User: The target is chloramphenicol phosphotransferase from Roseimicrobium.

Target sequence: MPAILLNGTSSAGKTSIAKAIQKLSPEPFIRIALDDFTEMFRWDAIENAEMRRACHKHSIASLHQSMRLLLSGPFPGVIDHVFEQDSWYVDCLAALADHPVLVVGVRCPLEVVQHREVSRGDRRIGLAAYQLPIVHENRSYDLEVDTSTRSPEECAAEILAAYQVKAAAAAVAAADPLNMLQR

Starting binder: GKKFSKDAEEELDEIEENYHKQEKKNIKKFHKKFKKLRKKNKKSSGSGTSDFDLYDNEEIEELLEEFFKAMDELFEEYQELLDEFLEENQ

Structure prediction before any mutation:
Amino acid sequence: MPAILLNGTSSAGKTSIAKAIQKLSPEPFIRIALDDFTEMFRWDAIENAEMRRACHKHSIASLHQSMRLLLSGPFPGVIDHVFEQDSWYVDCLAALADHPVLVVGVRCPLEVVQHREVSRGDRRIGLAAYQLPIVHENRSYDLEVDTSTRSPEECAAEILAAYQVKAAAAAVAAADPLNMLQR
Amino acid sequence: GKKFSKDAEEELDEIEENYHKQEKKNIKKFHKKFKKLRKKNKKSSGSGTSDFDLYDNEEIEELLEEFFKAMDELFEEYQELLDEFLEENQ
Repeated sequence: MPAILLNGTSSAGKTSIAKAIQKLSPEPFIRIALDDFTEMFRWDAIENAEMRRACHKHSIASLHQSMRLLLSGPFPGVIDHVFEQDSWYVDCLAALADHPVLVVGVRCPLEVVQHREVSRGDRRIGLAAYQLPIVHENRSYDLEVDTSTRSPEECAAEILAAYQVKAAAAAVAAADPLNMLQR
Repeated sequence: GKKFSKDAEEELDEIEENYHKQEKKNIKKFHKKFKKLRKKNKKSSGSGTSDFDLYDNEEIEELLEEFFKAMDELFEEYQELLDEFLEENQ
């Protein structure tokens, strides 16, 4: 099934957009979030740095493998990701290679994100500032949205419109394999 | 209604302004150091990409620990000032 891939810093608004996509879409979307995998570990009980690194690596691998399983069914997915390393981005796209994917950059000015970090209270202060120099570097997006100027619903509507075009084009290509060979 | 006097509102504004000012300083310092370390490690890898494991680089790990400690201490100081402010201005 096709997917929407959201990339942006922590607190940029990705989760709100993903939930709005689920609400606005006529199809049920599976929401597949990095946080759901990392939160399976109890981080305050893991003090050893090498072990924390191993747990984090396992969470990323588990997310990417789970995407394959979940998208093999009859429902599309919206993936809520934070590409803190180039290898995560490359591996994620490889896991989705057999799926039509709309890749979306979710941006928000750092000052707005920092205010959100303080307000929400469930993220480490400074997390987005750490992520910002990395997350969008050398990424290829189909579109970008800015959550400081548009509501989650407005962002989701724009994303869904682009998604429908991409999903329709992929369905046509799959239905006519000879058309692919005649290129 | 009004919760705070004009003097108390000015004190609260100063607490908030000082937090944001120091926050900006901490982040600017971090970004400058982080950019330098990432460039240094790209040259060492020979690939010209950011392929290195950020978590397995001692210099980057130390920089991250320094940064998050500074942000935690700043936030704790801010919370203490807010708590004292609220107790004084019930």

Advisor: All structures and outcomes here are computed, and none has been confirmed by experiment.

User: Does L54E+D72E+F75E compromise predicted binding relative to the starting binder?

Advisor: Yes, it compromises it. Binder Glu72 keeps the salt bridge to target Arg124, but Glu54 loses leucine's light contacts. Binder Phe75 covered target Val118 and Ile125, whereas Glu75 only grazes Val118. A charge probably suits that greasy patch poorly.

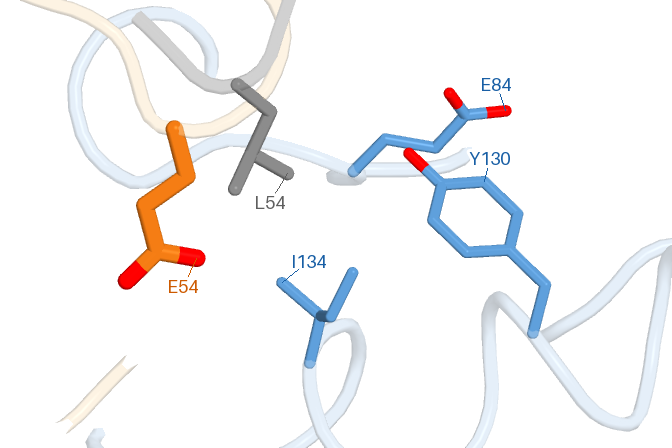
L54E near target Glu84, Tyr130 and Ile134, with the old side chain gray, the new orange and target residues blue. Each close-up shows one of several predicted models, with close polar atoms joined by dashes; some don't hold up in repeat predictions, and the text doesn't count them.

User: Does F34W+D51V+F68Y render the binder less effective in the predictions?

Advisor: Yes, far less, with no reliable placement on the target. Binder Phe34 and Phe68 both lay against target Tyr130, so enlarging them may crowd it, though no single change is isolated.

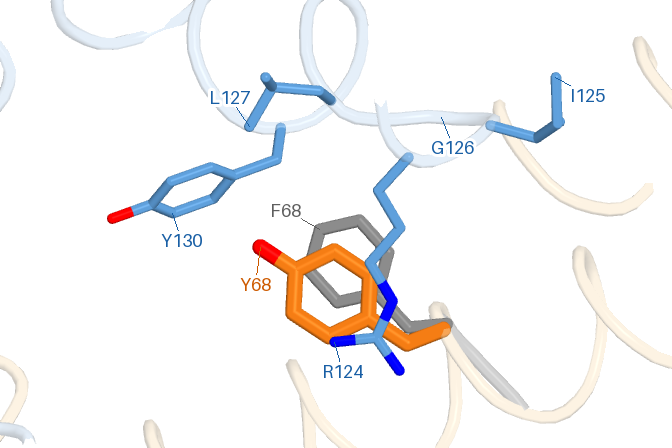
F68Y overlaid on the earlier pose, near target Arg124, Leu127 and Tyr130.

User: Would E23Q+L64M+D72A be expected to raise or lower binding?

Advisor: Lower it, most likely. Binder Met64 still meets target Tyr130, but Gln23 loosens its contact with target Gln114. Ala72 cannot form the salt bridge to target Arg124, a plausible cost.

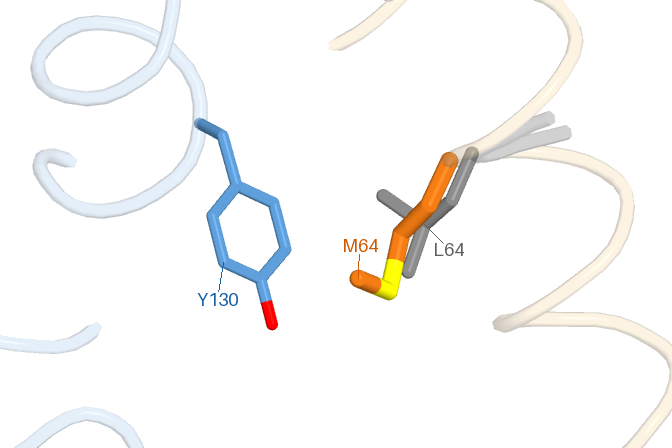
L64M beside target Tyr130.

User: Does F30W+L54A compromise predicted binding?

Advisor: Yes, badly. Binder Trp30 stays against target Tyr130 and adds a hydrogen bond to the Ala129 backbone, while Ala54 loses contact. Binder Phe34 leaves target Tyr130, and binder Tyr55 and Asp56 lose packing against target Arg53. The larger ring may displace its neighbors.

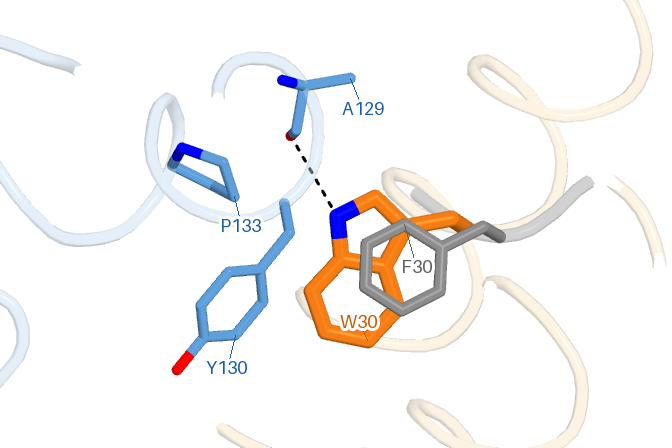
F30W beside target Ala129, Tyr130 and Pro133.

User: Does R38Q+L64F+F68Q make the modelled binder less effective?

Advisor: Yes, much less, and its placement becomes uncertain. Binder Arg38 bonded to target Glu137 and the Pro133 backbone, while Leu64 and Phe68 met target Tyr130. Losing the charge, crowding the tyrosine or removing the ring at 68 could each contribute.

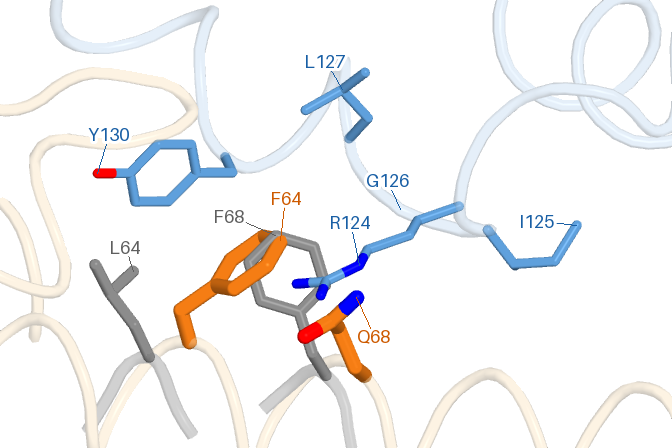
F68Q and L64F near target Arg124, Leu127 and Tyr130.

User: Should F30E+Y55H+F68H raise or lower predicted binding?

Advisor: Lower it sharply, leaving no dependable complex. Binder Phe30 and Phe68 gave target Tyr130 nonpolar company, which polar replacements probably cannot match. The change at 55 also removes the hydroxyl that bonded to target Glu84.

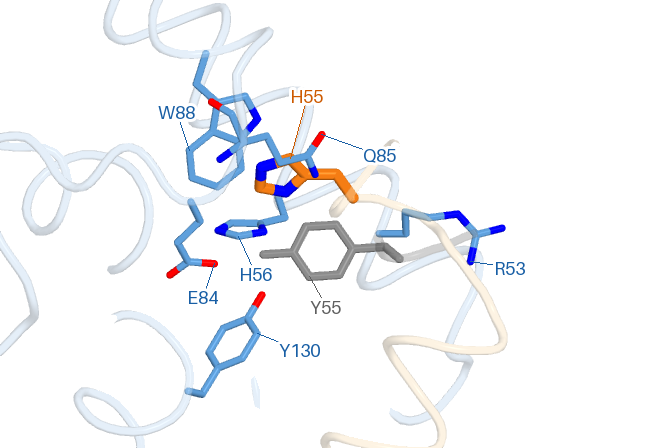
Y55H overlaid on the earlier pose, near target Arg53, His56 and Glu84.

User: Does F34H+D51L compromise predicted binding?

Advisor: Yes, severely, with no trustworthy pose. Binder Asp51 only brushed target Asp86, whereas Phe34 covered target Tyr130, Pro133 and Ile134. Polar histidine on that hydrophobic surface is the likelier culprit.

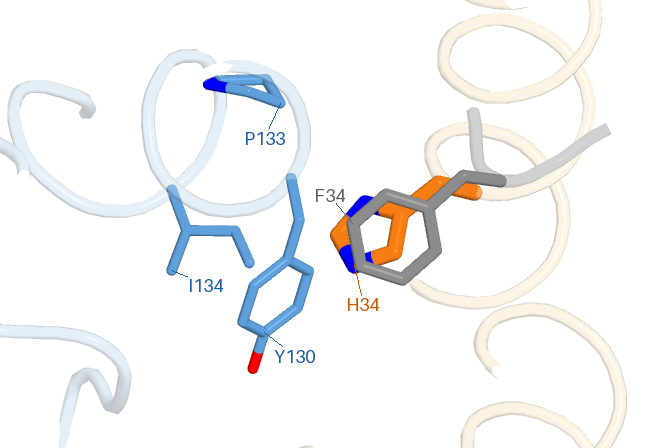
F34H near target Tyr130, Pro133 and Ile134.

User: Does L54D+F75Y render the binder less effective?

Advisor: No, it is predicted to be about equally effective, so the starting binder remains the incumbent. Binder Tyr75 preserves the ring's contacts with target Val118 and Ile125, and Asp54 bonds through its backbone to target Gln85. This tolerance for an acid at 54 casts further suspicion on Glu75 in the first round.

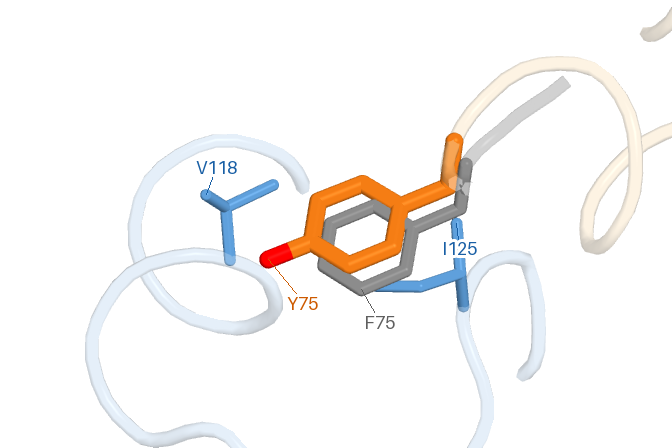
F75Y beside target Val118 and Ile125.

User: Relative to the incumbent, would H20F+L64A be expected to raise or lower binding?

Advisor: Raise it, most likely, and both changes carry forward. Binder His20 had no lasting contact, but Phe20 settles against target His115 and Val118, plausibly extending the hydrophobic interface. Ala64 still touches target Tyr130. Binder Tyr19 also reaches target Val118, and binder Asp53 bonds to target Ser87, although binder Asp56 loses its salt bridge to target Arg53.

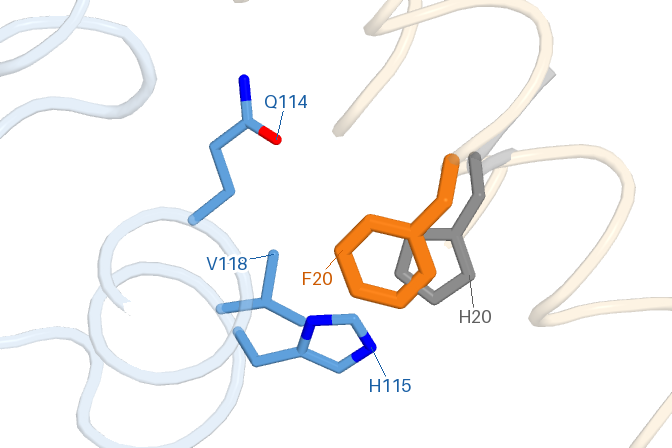
H20F beside target Gln114, His115 and Val118.

User: Does F34I+F52R compromise predicted binding relative to the new incumbent?

Advisor: Yes, it does. Binder Ile34 keeps target Pro133 but loses Ile134. Arg52 gives up the backbone hydrogen bond that Phe52 made with target Asp86, suggesting the binder's loop shifts.

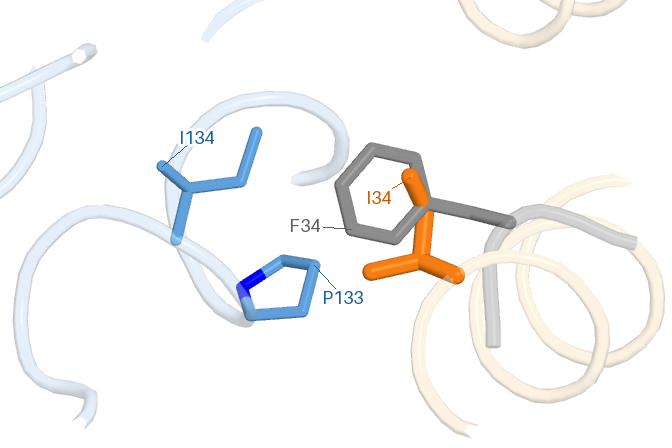
F34I beside target Pro133 and Ile134.

User: Does F30Y+F68Y make the modelled binder less effective?

Advisor: Yes, far less. Binder Tyr68 retains phenylalanine's contacts, but Tyr30 loses target Tyr130, and binder Phe34 moves from target Pro133 and Ile134 onto Tyr130. Added hydroxyls may fit this snug cluster poorly.

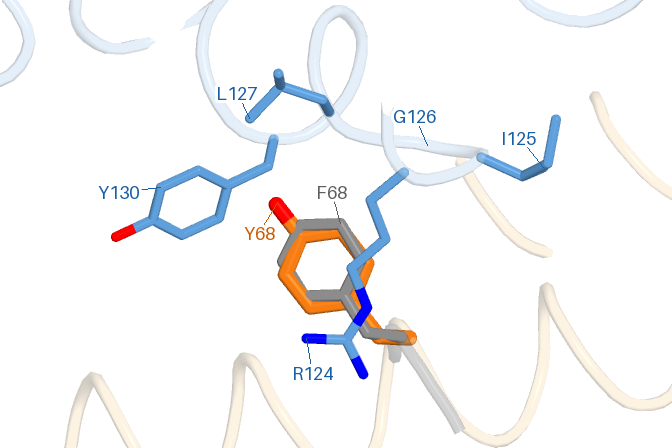
F68Y beside target Arg124, Gly126, Leu127 and Tyr130.

User: Would D51L+Y55W+E61L be expected to raise or lower binding?

Advisor: Raise it, most likely, making this the incumbent. Binder Trp55 gives up tyrosine's hydrogen bonds but spreads beyond target Arg53, His56 and Trp88 to Lys57 and Gln85. Binder Leu51 gains contact with target Asp86, while Leu61 forfeits a salt bridge to target Arg53. Broader packing seems to outweigh the lost polar bonds, though the credit cannot be divided.

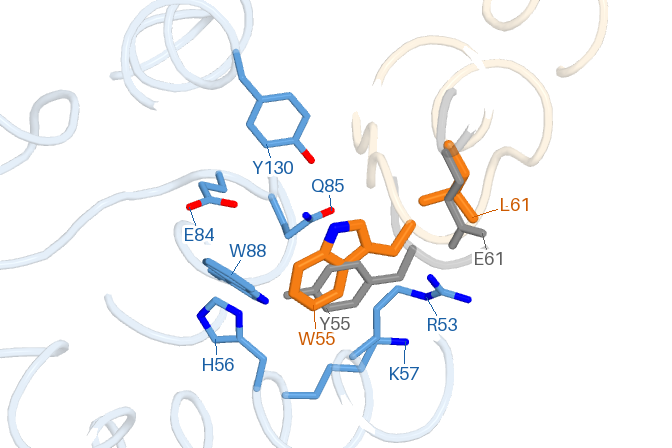
Y55W and E61L near target Arg53, His56, Lys57, Gln85 and Trp88.

User: Does R38W+F68K+D72N compromise predicted binding?

Advisor: Yes, heavily, and no convincing pose emerges. The changes remove salt bridges from binder Arg38 to target Asp86 and from binder Asp72 to target Arg124. Lys68 also replaces a well-packed ring with a positive charge, which Arg124 may repel.

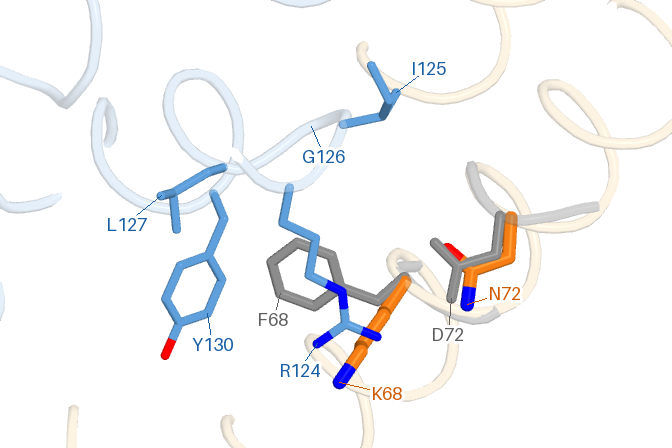
F68K and D72N overlaid on the earlier pose, near target Arg124, Leu127 and Tyr130.

User: Does H31N+F34L+L54Q render the binder less effective?

Advisor: Yes, much less, by prediction. Binder Asn31 loses histidine's hydrogen bond to the target Ala129 backbone. Leu34 still touches target Pro133, and Gln54 trades target Tyr130 for Ile134. Binder Arg38 and Phe52 also lose hydrogen bonds, so the damage appears to spread.

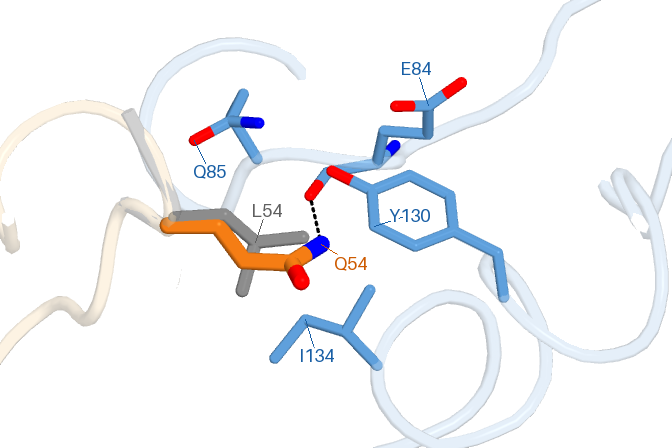
L54Q near target Gln85, Tyr130 and Ile134.

User: Should E23Y+I27M raise or lower predicted binding?

Advisor: Lower it, most likely. Binder Tyr23 replaces a like-charge encounter with target Glu117 by a hydrogen bond and gains packing, while Met27 loses target Gln114. Elsewhere, binder Phe20 leaves target Val118 and Trp55 leaves target Gln85. The contacts do not clearly explain the net loss.

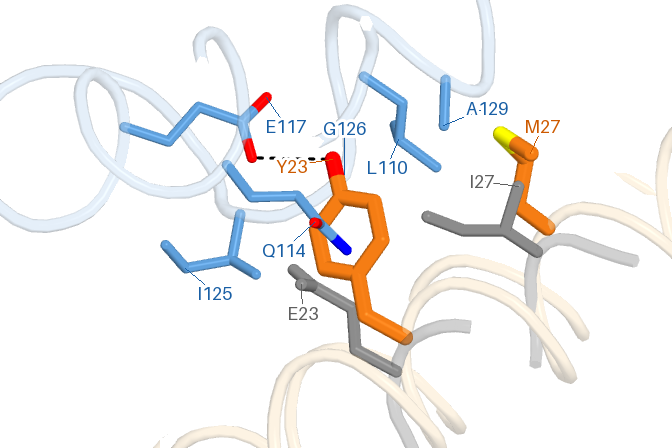
E23Y and I27M near target Leu110, Gln114, Glu117 and Ala129.

User: Does F20V+D53K+L61F compromise predicted binding?

Advisor: Yes, greatly. None of the new residues holds a contact. Binder Val20 seems too short to reach target His115 and Val118, and Lys53 loses aspartate's hydrogen bonds to target Asp86 and Ser87. Leu61 had little contact to lose.

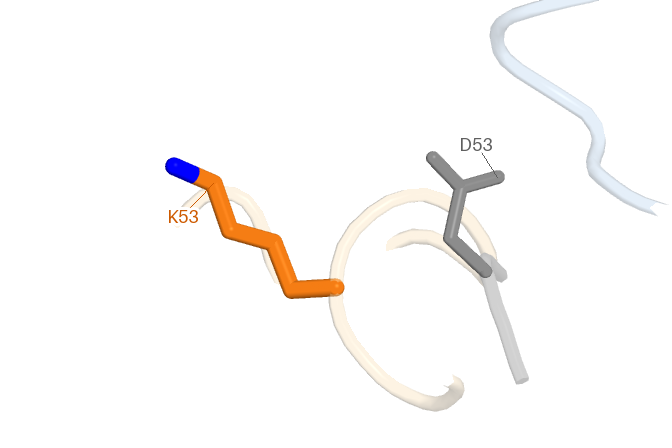
D53K, with the old binder overlaid on the new pose and no target residue close enough to draw.

User: Which design comes out best?

Advisor: The one carrying H20F+D51L+Y55W+E61L+L64A, which has a confidently modelled interface and is predicted to bind far better than the start.

Final sequence: GKKFSKDAEEELDEIEENYFKQEKKNIKKFHKKFKKLRKKNKKSSGSGTSLFDLWDNEEILELAEEFFKAMDELFEEYQELLDEFLEENQ

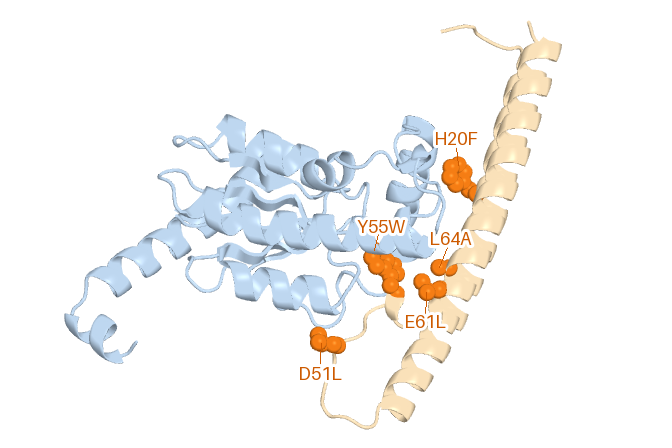
The final complex, with the target pale blue, the binder pale orange and changed side chains as orange spheres.

User: What does this target want from a binder?

Advisor: The predictions favor broad hydrophobic packing edged by polar anchors, though the changes come in groups, so individual preferences are inferences. Binder Phe30, Phe34 and Phe68 cover the target surface around Gly126, Tyr130 and Pro133, with small Ala64 accepted alongside. Target Val118 suits aromatic rings, with phenylalanine at binder position 20 and phenylalanine or tyrosine at 75. In the binder's loop, Trp55 spreads between target Arg53 and Trp88, while Leu51 rests against target Asp86.

The favored anchors are binder His31 to the target Ala129 backbone, Arg38 to target Asp86 and the Pro133 backbone, Asp53 to target Ser87, and an acid at 72 facing target Arg124. The predictions argue against removing these anchors, placing charges on the hydrophobic patches, or replacing Phe30, Phe34 or Phe68, even with other aromatics.